Mutating a minibinder against bacterial ribosomal protein bS18

The target is the bacterial small ribosomal subunit protein bS18.

Target sequence: MRNAGGAKHCRFTQNPELVKEIDYKNTNFLRKFITERGKILPSRISGNSAKYQRLVSREIRKARTMALLPYCATEY

Starting binder sequence: SDEADRLADELVNYLLDRIFSFGSANDIVDAASEVIESADSFEIAQELSDALYLVIIEADGLGFPDGDIRDASRRFDNLEAYLRRRFQ

Predicted starting complex, target first:
């Protein structure tokens, strides 16, 4: 089940070096995965596998808690 | 862990397979709640709750109303707070 989602389509699977960039302090990188309004992009738009989408969203939510990234006005 | 990843993938697949059958994003939260609250460890609970949040994000992108998504997100925040208290 963990490999059912076609992992080869995901940038993190194709370029494992990018995984280190998924960090709440790396806001420049995380901004690639949010809209101008601050919404987190869905997986079908980002192309992230389920595993890495979970990690990206978790680090974005952590960054929001630490006031490093904005909350989306319509989400909160 | 491999077990937490597997369970989270199963939850995502279960919810996404049925995403158009839910009448609201709150229904998505309802469908996941029992499984998440029954988790045996914080690691499993965390990966399952992240899976739920991922599906809420997908629903937002599929045109579920903003108010509905906001309500589901608030319930998600409450669930995360409960899990932190439970596993502290």
């Amino acid at each position: 089940m963990r490999n059912a989602g076609g992992a080869k389509h995901c940038r993190f699977t194709q370029n494992p070096e990018l995984v280190k960039e998924i960090d709440y302090k790396n806001t420049n990188f995380l901004r690639k995965f949010i809209t101008e309004r601050g919404k987190i992009l869905p997986s079908r738009i980002s192309g992230n596998s389920a595993k890495y989408q979970r990690l990206v969203s978790r680090e974005i939510r952590k960054a929001r808690t630490m006031a490093l990234l904005p909350y989306c006005a319509t989400e909160y | 862990s491999d077990e937490a990843d597997r369970l989270a993938d199963e939850l995502v697949n279960y919810l996404l397979d049925r995403i158009f059958s839910f009448g609201s994003a709150n229904d998505i939260v309802d469908a996941a709640s029992e499984v998440i609250e029954s988790a045996d460890s914080f690691e499993i609970a965390q990966e399952l709750s992240d899976a739920l949040y991922l599906v809420i994000i997908e629903a937002d992108g599929l045109g579920f109303p903003d108010g509905d998504i906001r309500d589901a997100s608030r319930r998600f925040d409450n669930l995360e707070a409960y899990l932190r208290r439970r596993f502290q």

All structures and mutation effects described here are computed, and none has been measured in an experiment.

1. The first mutant combines Q46D and D66A and is predicted to weaken binding relative to the starting design. Binder Gln46, in helix 3, originally rests against target Arg58, while Asp66 in helix 4 has no lasting contact. The mutant cannot be placed reliably on the target, so neither mutation can be singled out. The starting design remains the current lead.

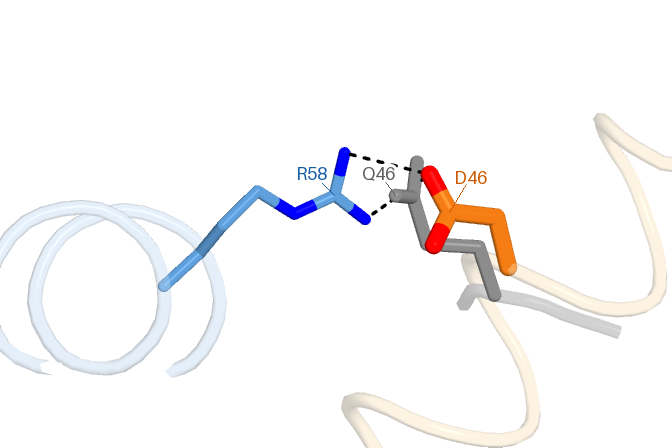
Q46D beside target Arg58, with the old side chain in gray, the new one in orange and the target in blue. In every panel, a dashed line is a polar contact in that particular model; a bond that most other predictions lack is treated as absent in the text.

2. A8Y, in helix 1, is predicted to be harmful. The binder's small Ala8 lies against target Arg54, and with tyrosine there the binding arrangement becomes uncertain. A plausible inference is that a space suited to a methyl group cannot take an aromatic ring.

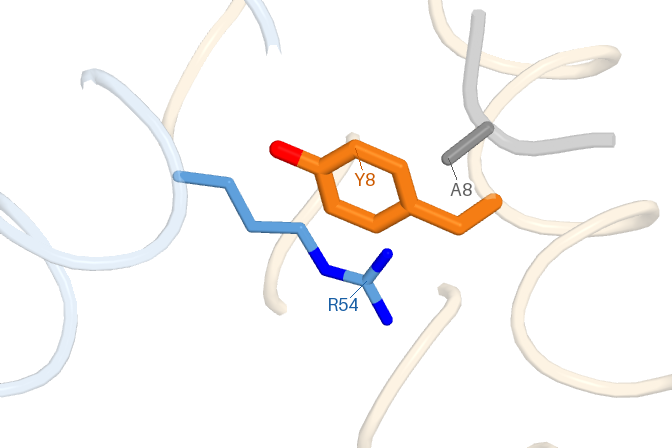
Binder mutation A8Y with target Arg54.

3. Together, N13L and E47Y are predicted to be harmless but bring no gain. Binder position 13, in helix 1, loses a faint contact with target Met1. In helix 3, Glu47 gives up its salt bridge to target Arg54, which the tyrosine only grazes. That bridge appears dispensable in this setting, but the current lead stays unchanged.

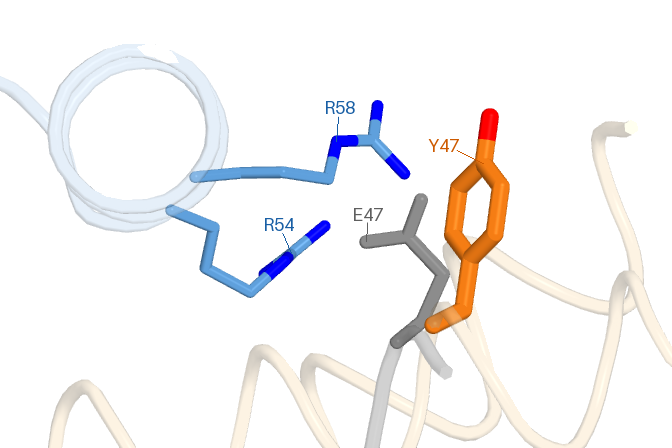
E47Y shown with target Arg54 and Arg58.

4. L54W, in helix 3, is predicted to weaken binding greatly. Binder Leu54 nestles against target Gln53 and Arg54, whereas the tryptophan mutant has no dependable placement. Long polar side chains offer carbon stems for hydrophobic packing, and these probably accommodate leucine better than a broad, rigid indole.

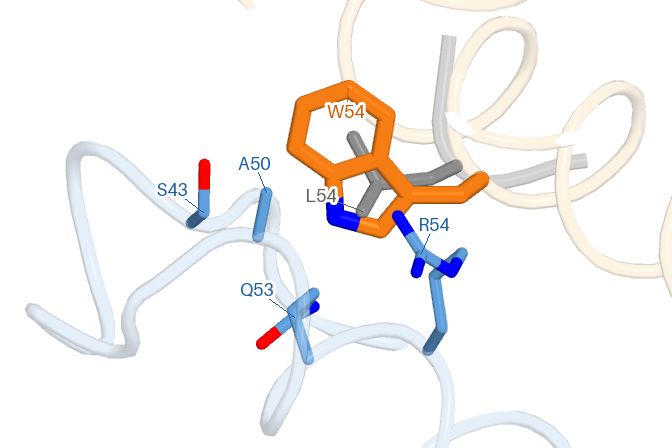
L54W among target Ser43, Ala50, Gln53 and Arg54.

5. G61A, in helix 3, is predicted to strengthen binding. Binder Gly61 has no persistent contact, but the alanine methyl group reaches target Pro42. The gain may come from this small nonpolar contact, from alanine's greater preference for a helix, or from both. This mutant becomes the current lead.

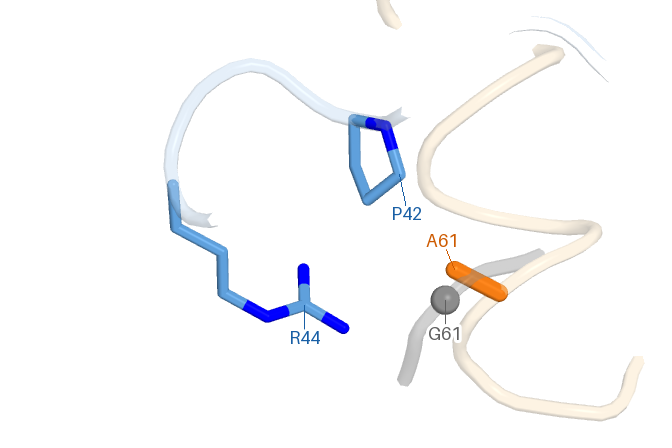
G61A near target Pro42 and Arg44.

6. Pairing Q46K with D50E in helix 3 is predicted to be harmful. Binder Lys46 puts a positive charge near target Arg58, where glutamine provides packing. Glu50 still lies against target Arg54 and Arg58 and pairs with target Arg61, but lacks aspartate's salt bridge to Arg58. Either repulsion or the longer acid's altered reach could be responsible.

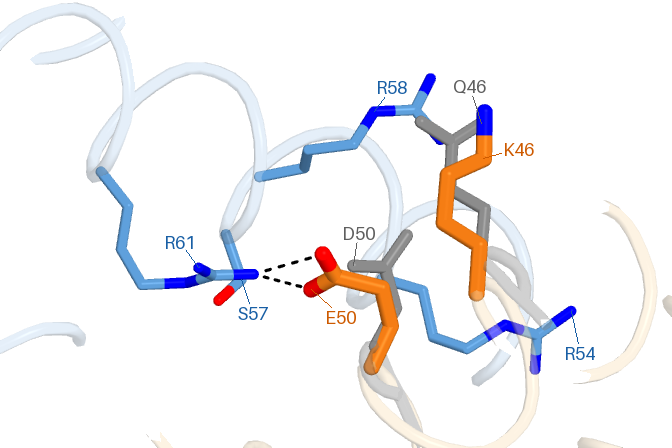
D50E and Q46K with target Arg54, Ser57, Arg58 and Arg61.

7. With D50K, binding is predicted to weaken sharply. Binder Asp50 sits against target Arg54 and Arg58 and forms salt bridges with target Arg58 and Arg61. The lysine mutant yields no trustworthy complex, most likely because it puts a positive charge among arginines that an acid would help to neutralize.

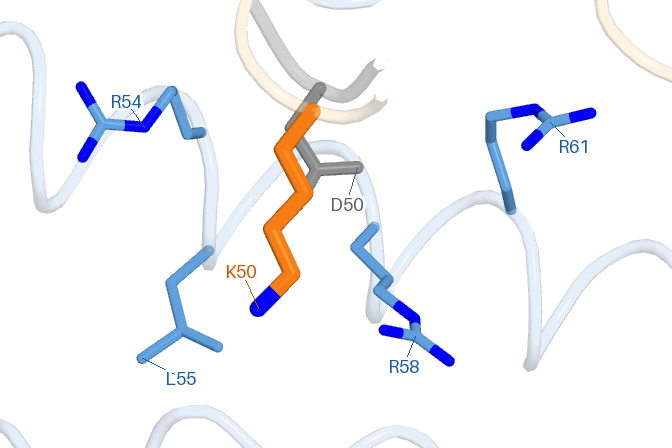
D50K amid target Arg54, Leu55, Arg58 and Arg61.

8. The mutant carrying A51N and I57L, both in helix 3, is predicted to bind far more weakly. In the current lead, Ala51 brushes target Arg54, and Ile57 fits against target Ile40 and Pro42. The mutant's position on the target is unresolved. Asparagine may crowd the arginine, or leucine's different branching may spoil the hydrophobic fit.

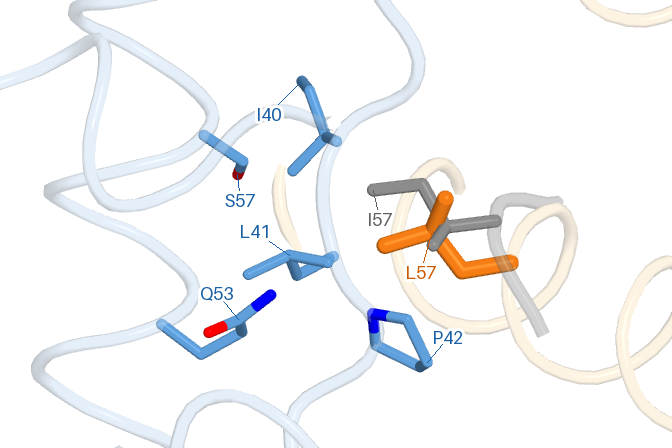
I57L with target Ile40, Leu41, Pro42, Gln53 and Ser57.

9. A8E plus L54F is predicted to be very harmful. Binder Ala8 and Leu54 both lean on target Arg54, and the leucine also meets target Gln53. No reliable arrangement emerges once both are enlarged. Glutamate might seem a natural partner for arginine, but space may matter more than charge here, although the two mutations cannot be judged separately.

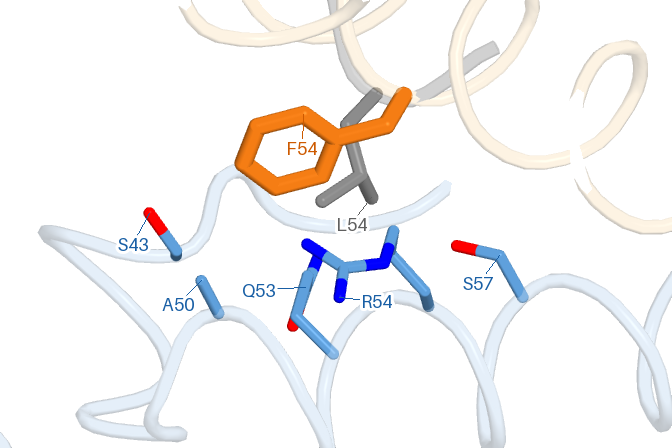
L54F with target Ser43, Ala50, Gln53, Arg54 and Ser57.

10. Combining A8G and D60Y is predicted to weaken binding severely. Glycine removes the binder methyl group that meets target Arg54. Tyrosine replaces Asp60 in helix 3, which lies along target Lys39 and forms a salt bridge with it. The new contacts are too uncertain to read, and either lost interaction could contribute.

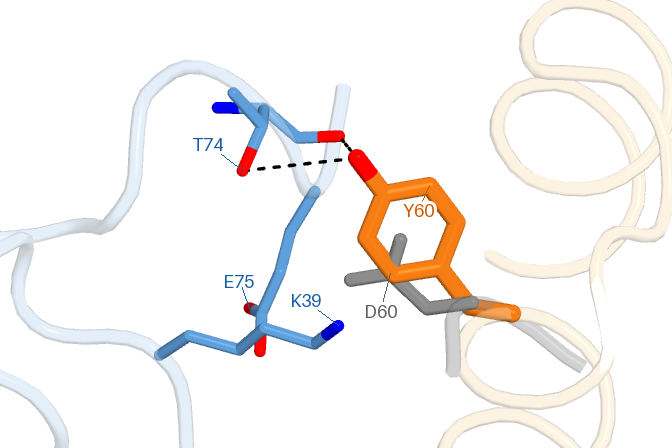
D60Y near target Lys39, Thr74 and Glu75.

11. On its own, A8D is predicted to be very harmful. Binder Ala8 normally touches target Arg54, yet an acid here leaves the binder without a well-defined placement. Since tyrosine also fares poorly as a single mutation, the position seems to favor a small side chain, and aspartate's low helix preference may add to the cost.

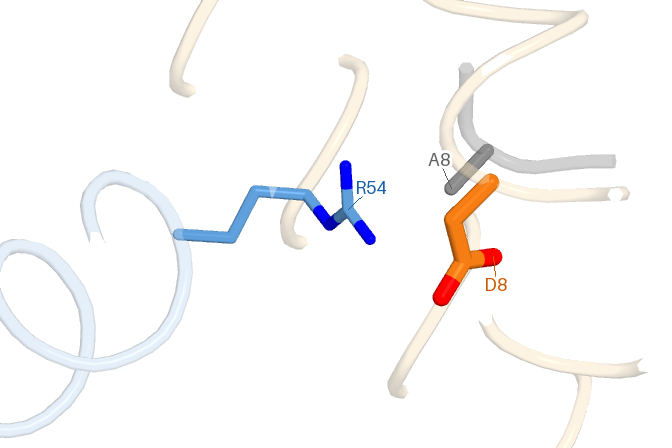
Binder mutation A8D with target Arg54.

12. Y53F and F76I together are predicted to be helpful. In helix 3, binder Phe53 keeps the tyrosine's contact with target Arg61 and also reaches target Ile40. In helix 4, Ile76 only skims that arginine, against which Phe76 packs. Dropping the hydroxyl may suit the nonpolar Ile40, but the credit belongs to the pair. Both join G61A in the current lead.

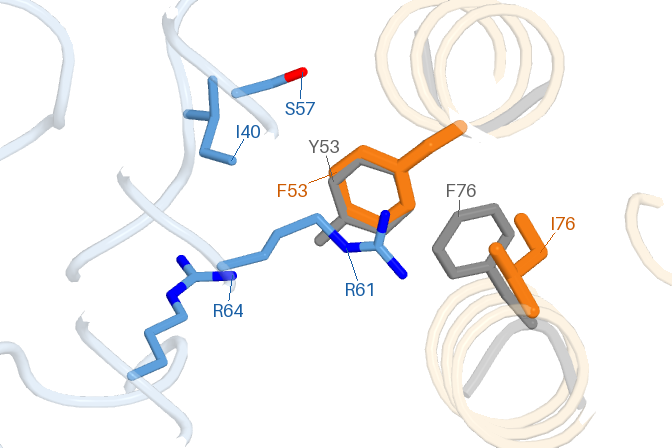
Y53F and F76I with target Ile40, Ser57, Arg61 and Arg64.

13. D5E, in helix 1, is predicted to weaken binding. Binder Asp5 forms salt bridges with target Lys51 and Arg54, while Glu5 lies along Lys51 and pairs with it alone. Binder Phe53 gains a contact with target Ser57, apparently without compensating. The extra methylene probably carries the charge away from Arg54.

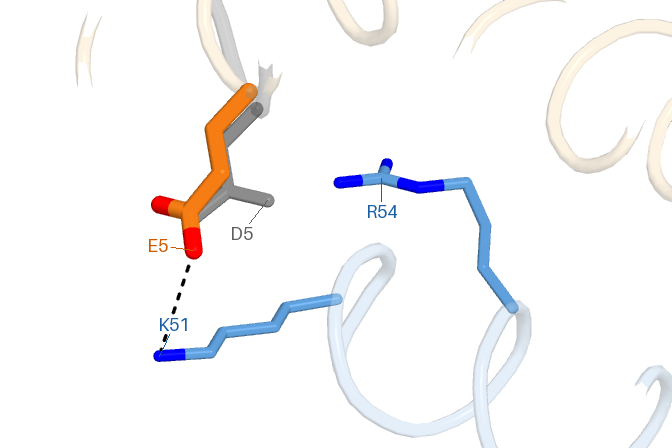
D5E beside target Lys51 and Arg54.

14. In helix 4, R70P is predicted to be harmful. Binder Arg70 has only a glancing contact with target Thr74, which proline loses, while binder Phe53 again picks up target Ser57. These contacts explain little. Proline lacks a backbone amide hydrogen and may disturb the helix.

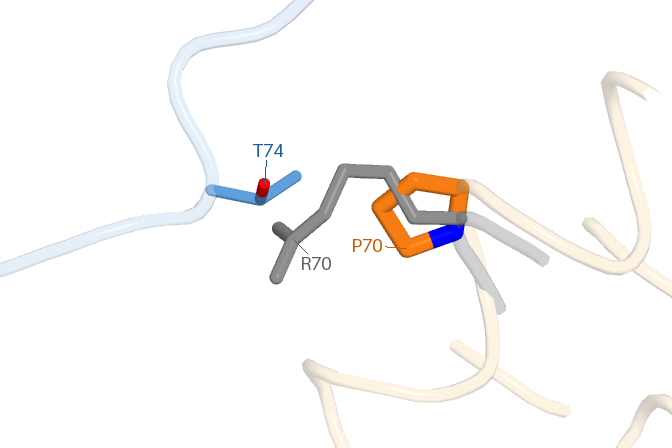
Binder mutation R70P with target Thr74.

15. D50H is predicted to weaken binding greatly. Binder His50 preserves the packing against target Arg54 and Arg58, but not the salt bridges to target Arg58 and Arg61. Arg58 also loses its hydrogen bond and packing with binder Gln46 and its salt bridge with binder Glu47, though Phe53 gains target Ser57. Taken with the lysine and glutamate mutants, this suggests that a short acid organizes the surrounding polar network.

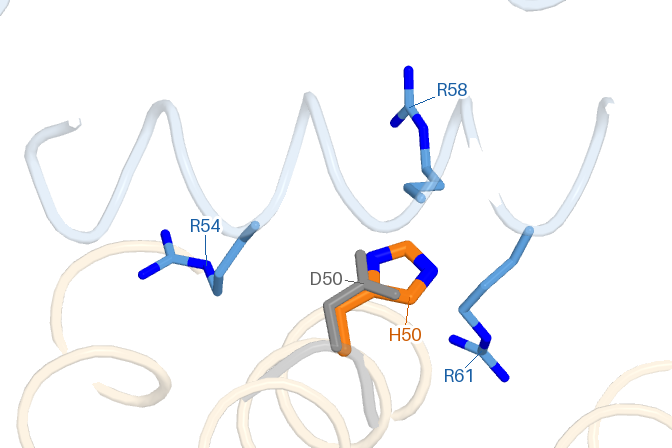
D50H among target Arg54, Arg58 and Arg61.

16. F20G with D60E is predicted to be harmful. Binder position 20, in helix 1, makes no sustained target contact before or after. Glu60 still rests on target Lys39 but lacks the salt bridge made by Asp60. The longer acid may be misaligned, or glycine may loosen the binder's own fold.

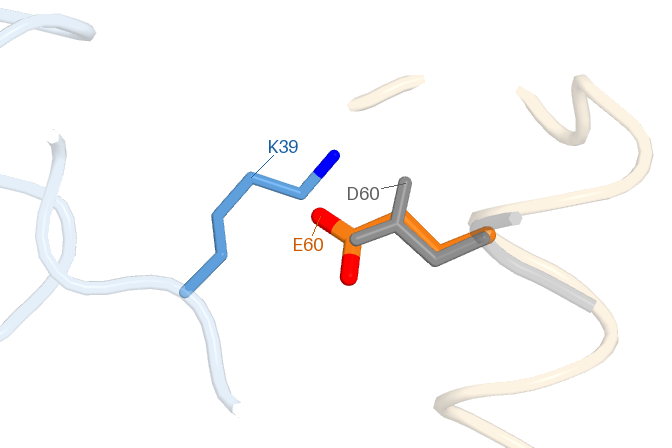
Binder mutation D60E with target Lys39.

17. For F53D plus A61T, the prediction is much weaker binding. Binder Asp53 stays against target Arg61, adding a salt bridge to it and a hydrogen bond to target Ser57, but leaves target Ile40. Binder Thr61 settles on target Pro42, whereas Ala61 now only brushes Pro42 and Arg44. The added contacts may not repay the loss of the aromatic ring or threonine's poorer fit in a helix.

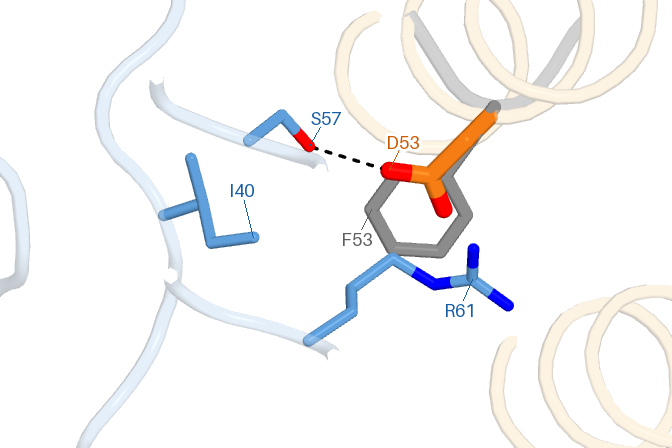
F53D with target Ile40, Ser57 and Arg61.

18. V12E, in helix 1, is predicted to strengthen binding. Binder Val12 has no regular target contact, while Glu12 lightly meets target Ala50 and Arg54. Binder Phe53 meanwhile loses its contact with target Ile40. Glu12 forms no salt bridge, so the benefit may reflect general attraction to the positively charged surface. V12E is carried into the current lead.

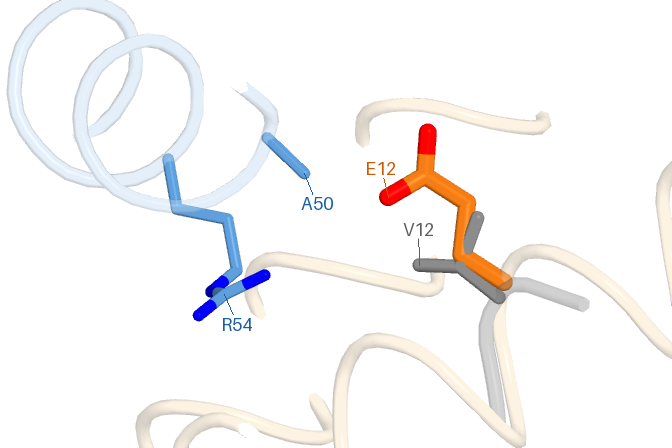
V12E near target Ala50 and Arg54.

19. A51W together with F53Y is predicted to be very harmful. In the current lead, Ala51 just reaches target Arg54 and Phe53 lies against target Arg61, but the mutant has no credible bound arrangement. Earlier leads accommodate Tyr53, so tryptophan's bulk is the likelier cause, although it is not tested alone. Neither mutation is kept.

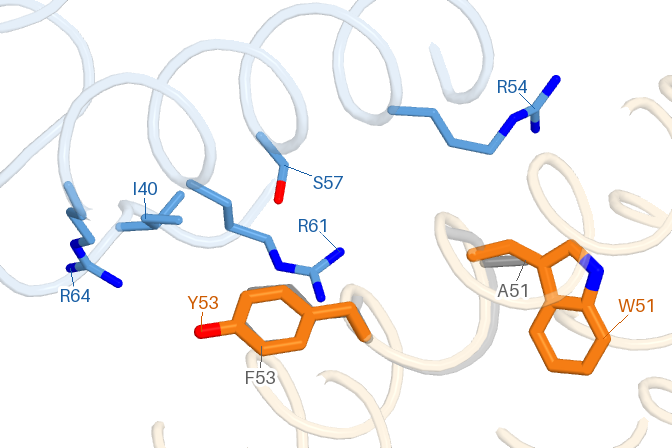
F53Y and A51W with target Ile40, Arg54, Ser57, Arg61 and Arg64.

The best design overall is mutant 18, which carries V12E, Y53F, G61A and F76I and is predicted to bind far more strongly than the starting design.

Its sequence: SDEADRLADELENYLLDRIFSFGSANDIVDAASEVIESADSFEIAQELSDALFLVIIEADALGFPDGDIRDASRRIDNLEAYLRRRFQ

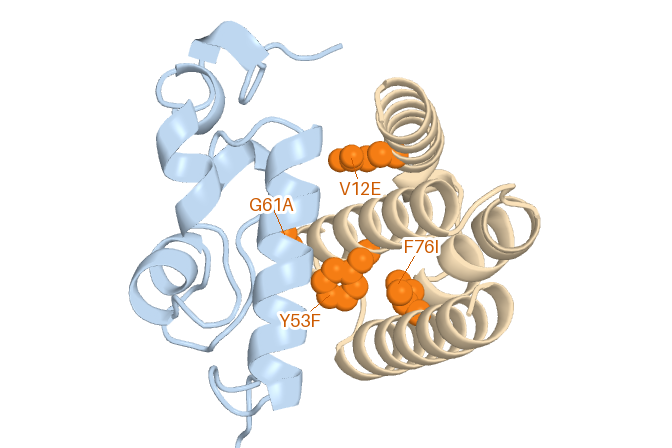
The whole final complex, with the target in pale blue, the binder in pale orange and the side chains that differ from the start as orange spheres.

The predictions favor a binder that meets this target's basic surface with well-placed acids. In the best design, binder Asp5, Asp9 and Glu47 pair with target Arg54, and binder Glu47 and Asp50 pair with target Arg58, which also forms a hydrogen bond with binder Gln46. Binder Glu58 and Asp60 engage target Arg44 and Lys39 respectively, while binder Asp77 and Glu80 meet target Arg61. Length appears to count as well as charge: aspartate is preferred to glutamate at position 5, and possibly at 50 and 60, where the comparison rests on double mutants.

Between these charges, the predictions favor closely fitted nonpolar side chains: binder Ala8 and Leu54 against target Arg54, Ile57 against target Ile40 and Pro42, and Phe53 against target Arg61, with Ile76 as its accompanying mutation. Alanine at binder position 61 and glutamate at 12 are each predicted to help. The changes to avoid are added bulk at binder positions 8 and 54, and probably 51, loss of the acid at 50, and proline at 70.